Target, a DUF86 domain-containing protein from Planctomycetota (possibly one domain of it): MQPETRKFLYDVFQACEGLLEFTEGKNLADYKAELLLRSGVERQLMIIGEALSQAEKIDSNISNTISNIRQIVNLRNVIVHGYSTIENETIWGILQEHVPKLHEQVKILLGK
Starting binder, a nanobody: EVQLVESGGGLVQAGGSLRLSCVASGISIDDSFLAWYRQPPGNERDWVATIFGDFTTAADSVKGRFTVSRDNAKNTLYLQMNSLEPEDTATYYCWDYMHGIWGQGTLVTVSS

Residues are numbered sequentially along each chain, not by an antibody scheme. All the structures and binding outcomes below are computed predictions; nothing was measured, and whether any design really binds is unknown.

The modelled site on the target joined helical residues, among them Gln71, Asn74, Leu75, Val78, Thr90, Gly93, Ile94 and His98, to a loop running from Tyr83 to Glu87. Its middle was greasy (Leu75, Val78, Ile86, Ile94), while its surroundings were polar, with acidic Glu87, Glu89 and Glu97. The starting nanobody met it with all three complementarity-determining regions (CDRs) and with two framework residues, Tyr37 and Trp47. This design was the first reference, and a substitution was carried forward only if it replaced the reference.

Trial 1 made the substitution S32A in CDR1. Ser32 had no steady contact with the target. By the score, the variant and the reference were about level, so the reference stayed. Ala32 also touched nothing, and although the binder's Tyr97 lost its packing on the target's Ile86, the prediction hardly moved. A residue facing away from the target probably has little direct influence.

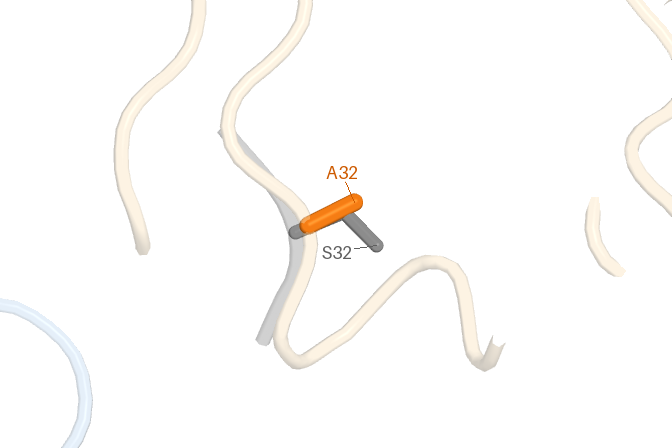
S32A, with the old side chain in gray and the new one in orange; no target residue, which would be blue, is close enough to be drawn. In every panel, a dashed line is a polar contact in that particular model; only those that persist from model to model count as bonds in the text.

Trial 2 turned to CDR3 with M98L. Met98 had packed against the target's Asn74 and Val78. Computed binding was essentially unchanged, and the reference was kept. Leu98 held both contacts and added Asn77, while the binder's Asp31 no longer packed on the target's Arg70. One medium-sized nonpolar side chain had replaced another, which probably explains the small effect.

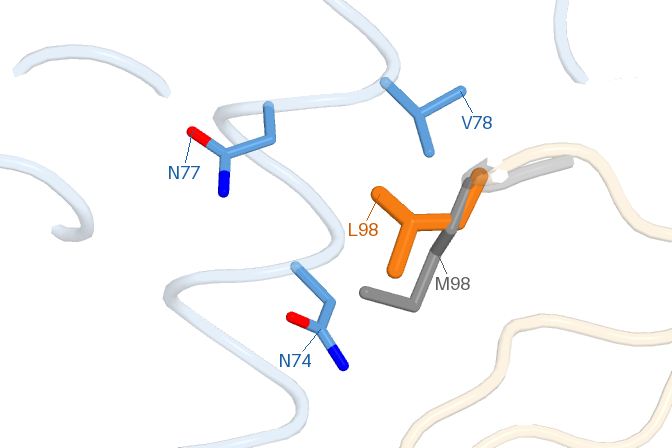
M98L beside the target's Asn74, Asn77 and Val78.

Trial 3 combined T50I + Y97S. In CDR2, Thr50 had packed on the target's Thr90 and hydrogen-bonded to it; in CDR3, Tyr97 had packed on Val78 and Ile86 and hydrogen-bonded to Glu87. The predicted effect was strongly negative, and the reference stood. The model could not place this variant reliably on the target, so there were no new contacts to interpret. Both substitutions removed a hydrogen-bonding or aromatic side chain from the interface, and the pair cannot say which mattered more.

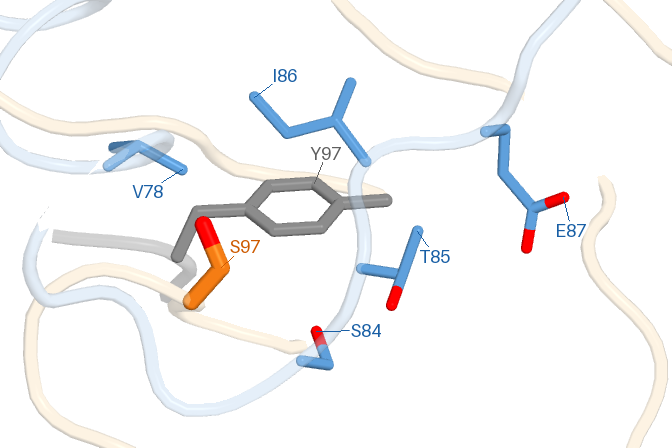
Y97S near the target's Val78, Ser84, Thr85, Ile86 and Glu87.

Trial 4 made F52W in CDR2. Phe52 had packed on the target's Gln71, Leu75, Ile94 and His98. The variant was superior by the score and became the new reference. Trp52 kept those four contacts, added Ile72, and made a side-chain hydrogen bond to the backbone of Gln71; elsewhere, Met98 lost Val78. The likely reason is that tryptophan offers a larger aromatic surface than phenylalanine and a polar group as well.

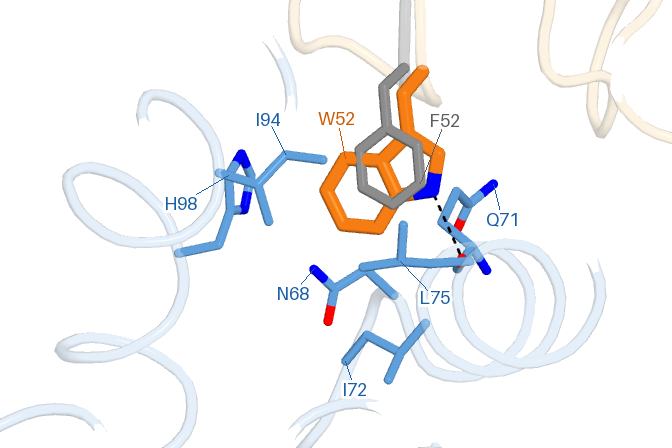
F52W among the target's Asn68, Gln71, Ile72, Leu75, Ile94 and His98.

Trial 5, now built on Trp52, paired Y97I + H99Y. Tyr97 packed on the target's Val78 and Ile86, and His99 lay only at the margin of Tyr83. Computed binding went down by a wide margin, leaving the reference in place. Ile97 made only loose contact with Val78, Gly82, Thr85 and Ile86, and Tyr99 had no steady contact. Asp31, Phe33 and Trp95 each lost a contact too. Isoleucine is greasy but lacks tyrosine's ring and hydroxyl, a plausible part of the loss, though the two substitutions were not separated.

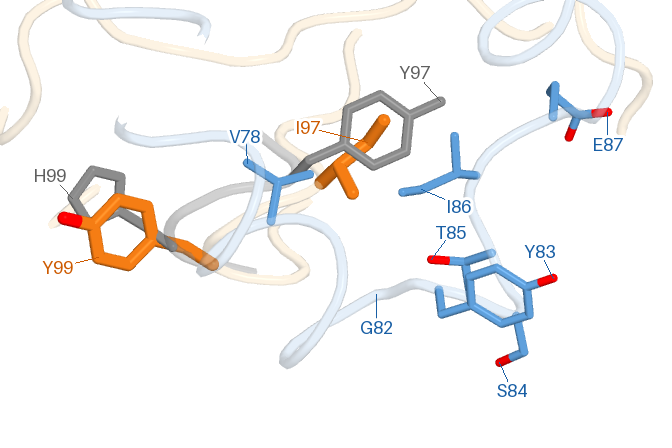
Y97I and H99Y near the target's Val78, Gly82, Tyr83, Ser84, Thr85, Ile86 and Glu87.

Trial 6 tested D31N in CDR1. Asp31 formed a salt bridge with the target's Arg70, packed on it, and hydrogen-bonded to Asn74 through its own backbone. The score could not meaningfully separate variant from reference, and the reference remained. Asn31 gave up the salt bridge but hydrogen-bonded to Gln71, and the backbone bond to Asn74 survived. The new polar contact may have offset the lost charge pairing.

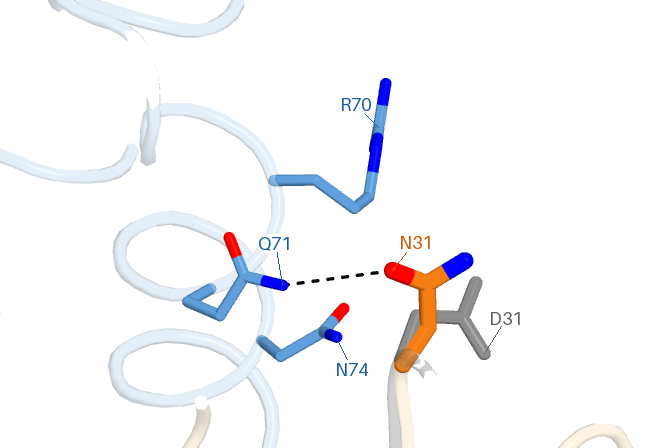
D31N beside the target's Arg70, Gln71 and Asn74.

Trial 7 joined T50R + Y97H. Thr50 packed on and hydrogen-bonded to the target's Thr90, while Tyr97 packed on Val78 and Ile86. The variant was inferior by the score, so the reference held. Arg50 did form a salt bridge with Glu87, and His97 hydrogen-bonded to Ser84 and packed on Val78, Gly82 and Ser84. Against this, Tyr37 lost its hydrogen bond to Glu87 and Trp95 lost its bond to Ser84. The new polar contacts apparently did not repay what was given up, but the contributions of the two substitutions remain tangled.

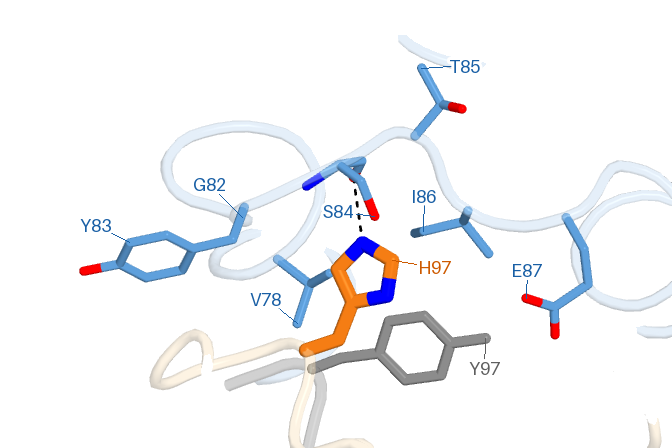
Y97H near the target's Val78, Gly82, Tyr83, Ser84, Thr85, Ile86 and Glu87.

Trial 8 made D30H at the edge of CDR1, where Asp30 came only marginally near the target's Arg70 and Gln71. The predicted effect was close to nil, and the reference was retained. His30 was no more engaged, with slight contact to Gln71 alone, while Met98 regained Val78. With so little contact before or after, a small effect is unsurprising.

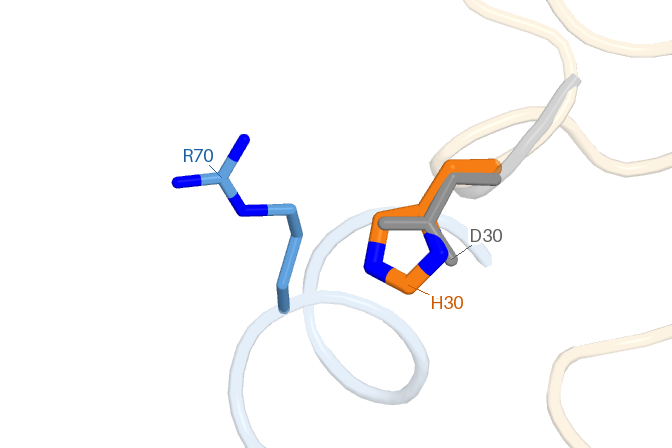
D30H near the target's Arg70.

Trial 9 placed a larger side chain in CDR2 with G53L. Gly53 had only slight contact with the target's Gln71. Computed binding went down, and the reference was unchanged. Leu53 itself packed on Asn68 and Gln71, yet Thr50 lost its hydrogen bond to Thr90 and Phe55 its packing on His98. One inference is that leucine's bulk disturbed its surroundings.

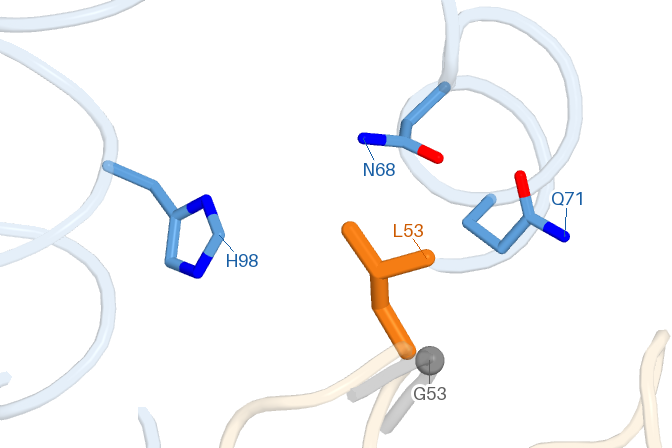
G53L beside the target's Asn68, Gln71 and His98.

Trial 10 examined Y97N alone. Tyr97 packed on the target's Val78 and Ile86. The outcome was negative, and the reference stayed. Asn97 was far from idle: it packed on Val78, Gly82 and Ser84, and its side chain hydrogen-bonded to the backbone of Tyr83 and Ser84. Trp95, however, lost its hydrogen bond to Ser84. Asparagine is small and has no aromatic ring, so its added polar contacts probably could not stand in for tyrosine's surface.

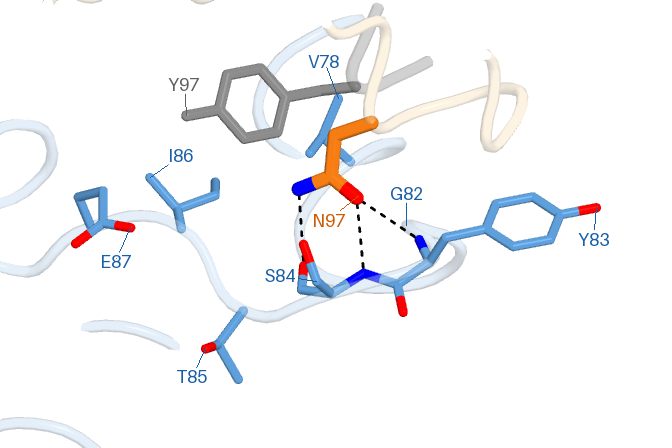
Y97N near the target's Val78, Gly82, Tyr83, Ser84, Thr85, Ile86 and Glu87.

Trial 11 made W95T in CDR3. Trp95 packed on the target's Tyr83 and hydrogen-bonded to Ser84. By the score the variant was far inferior, and the reference was kept. Thr95 had no steady contact with the target. Tyr97 gained Ser84 and Met98 gained Val78, but these did not compensate. The likely cause is the loss of a large aromatic side chain.

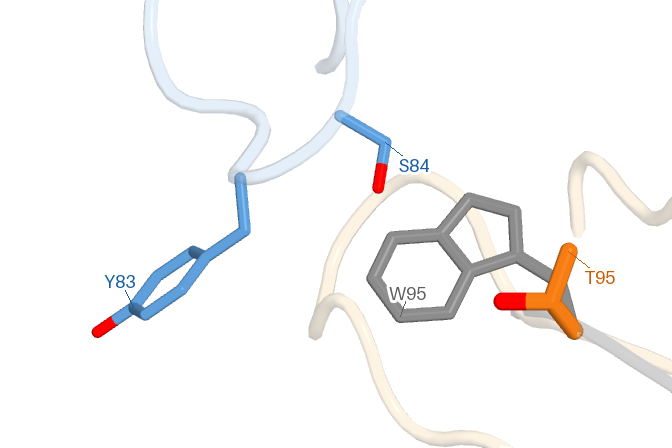
W95T beside the target's Tyr83 and Ser84.

Trial 12 returned to position 53 with G53K, again replacing a glycine that only grazed the target's Gln71. The predicted effect was negative, and large; the reference did not change. Lys53 packed on Gln71, and Met98 gained Val78, while Thr50 lost its hydrogen bond to Thr90. These contacts do not account for so steep a drop, though the length and charge of lysine may suit this position poorly.

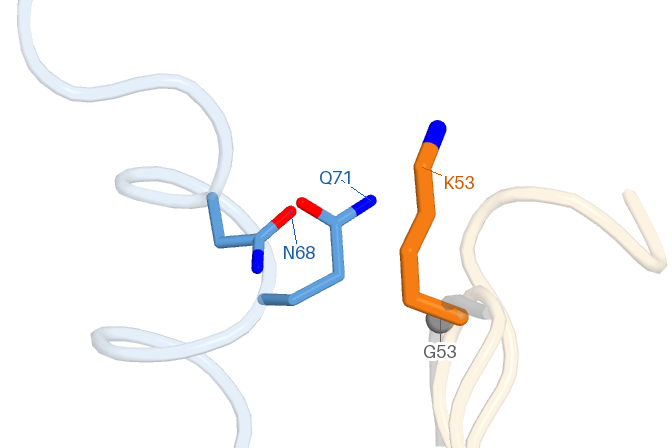
G53K beside the target's Asn68 and Gln71.

Trial 13 repeated M98L, this time with Trp52 present. Met98 now packed on the target's Asn74 only. There was again no clear difference by the score, and the reference remained. Leu98 packed on both Asn74 and Val78. As before, the two nonpolar side chains appeared interchangeable.

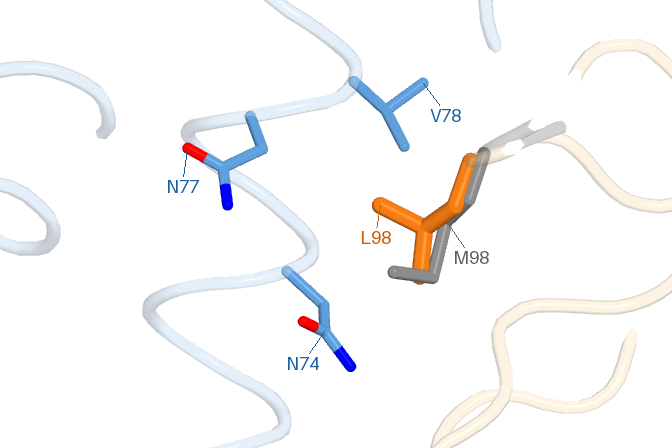
M98L, in the Trp52 background, beside the target's Asn74, Asn77 and Val78.

Trial 14 combined G53L + G100R. Gly53 and Gly100 had only slight contacts, with the target's Gln71 and Tyr83 respectively. Computed binding fell, so the reference stood. Leu53 packed on Asn68, Gln71 and His98, but Arg100 merely skimmed His81. Asp54 gained a hydrogen bond to His98, while Trp95 lost both its packing on Tyr83 and its bond to Ser84. Added bulk at two glycines may have disturbed the loops, but the pair does not divide the blame.

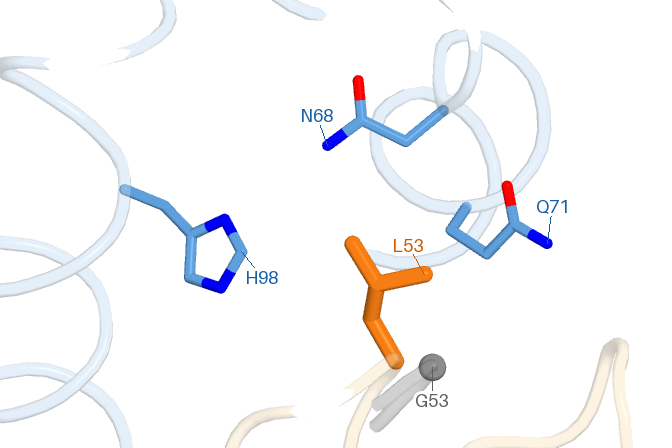
G53L beside the target's Asn68, Gln71 and His98.

Trial 15 changed position 50 alone, with T50D. Thr50 packed on and hydrogen-bonded to the target's Thr90. The variant scored far below the reference, which was kept. No dependable placement on the target emerged, so its contacts cannot be read. Aspartate's negative charge would be expected to sit badly near the target's Glu87.

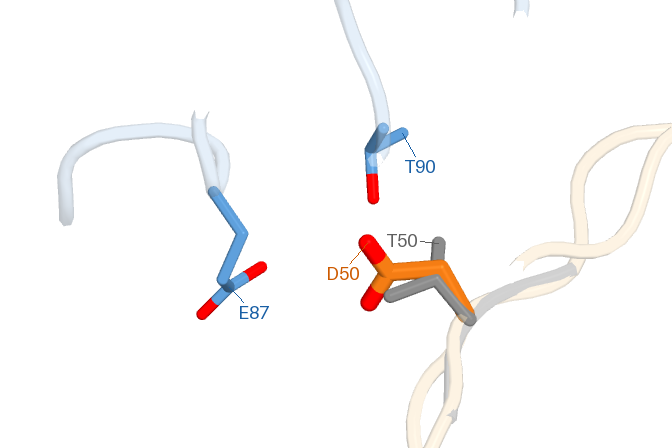
T50D, laid onto the earlier design's pose, near the target's Glu87 and Thr90.

Trial 16 made M98K, replacing a methionine that packed on the target's Asn74. The predicted effect was negative, and the reference held. Lys98 made only weak contact with Asn74, Val78 and Tyr83; Tyr97 gained Glu87, but Trp95 lost its hydrogen bond to Ser84. A charged side chain is probably a poor replacement for a nonpolar one beside Val78.

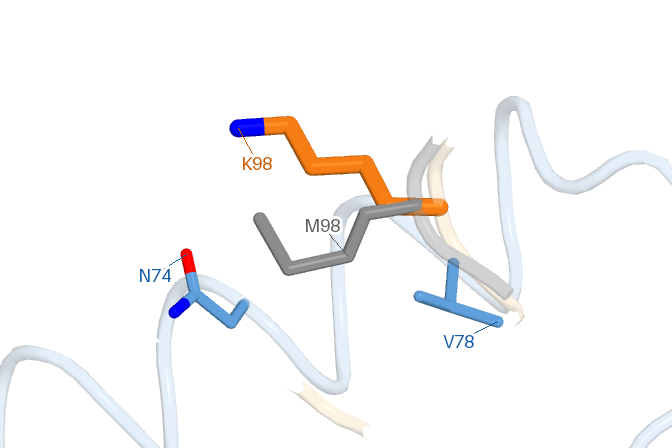
M98K beside the target's Asn74 and Val78.

Trial 17 paired G53A + F55L in CDR2. Gly53 grazed the target's Gln71, while Phe55 packed on Gly93, Ile94, Glu97 and His98. The pair was superior by the score and became the new reference. Ala53 packed on Gln71, and Leu55 kept Gly93 and Ile94 but gave up Glu97 and His98. Asp54 gained a hydrogen bond to His98, and Thr57 gained one to Thr90 along with packing on Glu89. These neighboring contacts may explain the gain, but the two substitutions cannot be credited separately.

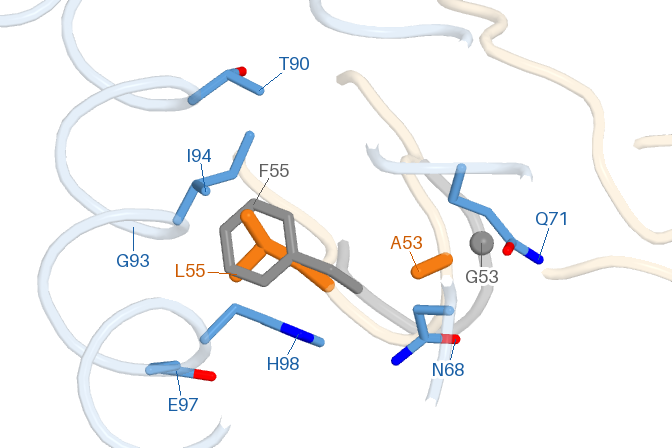
G53A and F55L among the target's Asn68, Gln71, Thr90, Gly93, Ile94, Glu97 and His98.

Trial 18 combined W52L + M98L. Trp52 hydrogen-bonded to the backbone of the target's Gln71 and packed on Gln71, Ile72, Leu75, Ile94 and His98; Met98 packed on Asn74 and Val78. Computed binding went down, and the reference survived. Leu52 kept only Gln71 and Ile94, whereas Leu98 matched Met98's contacts. The smaller, nonaromatic residue at 52 is the likelier cause, since M98L had made little difference in earlier backgrounds, but this trial did not isolate it.

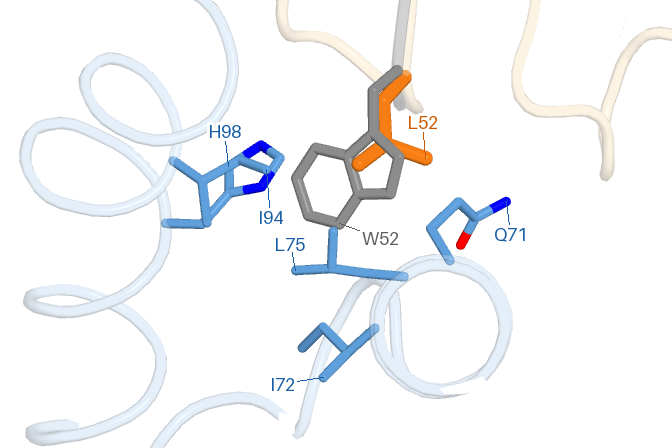
W52L among the target's Gln71, Ile72, Leu75, Ile94 and His98.

The best design overall was therefore the one from trial 17, carrying F52W + G53A + F55L. It was predicted to be far superior to the starting nanobody, with a confidently modelled interface.

Final binder: EVQLVESGGGLVQAGGSLRLSCVASGISIDDSFLAWYRQPPGNERDWVATIWADLTTAADSVKGRFTVSRDNAKNTLYLQMNSLEPEDTATYYCWDYMHGIWGQGTLVTVSS

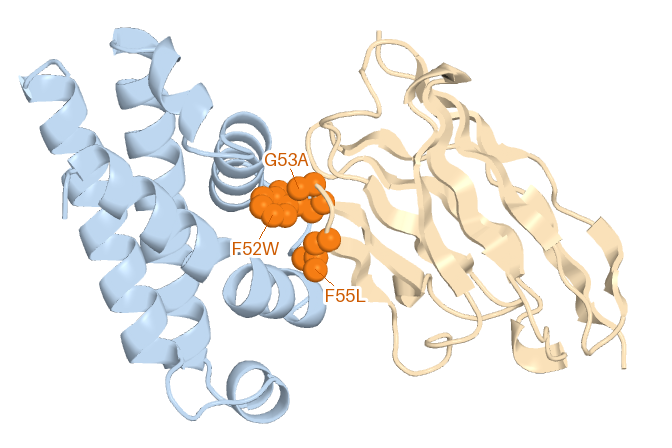
The whole final complex, with the target in pale blue, the binder in pale orange and the side chains that differ from the start as orange spheres.

For this target, the predictions favor a binder with broad aromatic side chains at a few key positions. Position 52 favored tryptophan over phenylalanine, reaching the target's Gln71, Leu75 and Ile94; leucine there did worse, though alongside M98L. Trp95, against Tyr83 and Ser84, should be kept, at least in preference to threonine. Tyr97, beside Val78, Ile86 and Glu87, outdid asparagine directly, and the serine, isoleucine and histidine variants also fell short, each with a second substitution.

Smaller positions matter as well. Thr50 should not become aspartate; isoleucine and arginine there are doubtful, having been tried only with changes at 97. Position 53 appears to want a small residue: leucine and lysine were unfavorable, while alanine succeeded together with F55L. Position 98 accepted methionine or leucine but not lysine. The changes tried at positions 30, 31 and 32 made little difference, so the predictions favor looking elsewhere for gains. Phe33, Tyr37, Trp47 and Thr57 also touch the target in the final model, but they were never varied, so their importance is only suggested.

The broader lesson is that a new contact is not automatically a gain. Several variants added packing, hydrogen bonds or even a salt bridge and still scored worse. The predictions favor side chains that fit the greasy center and leave neighboring contacts intact, and they advise against bulk at 53 or charge at 98.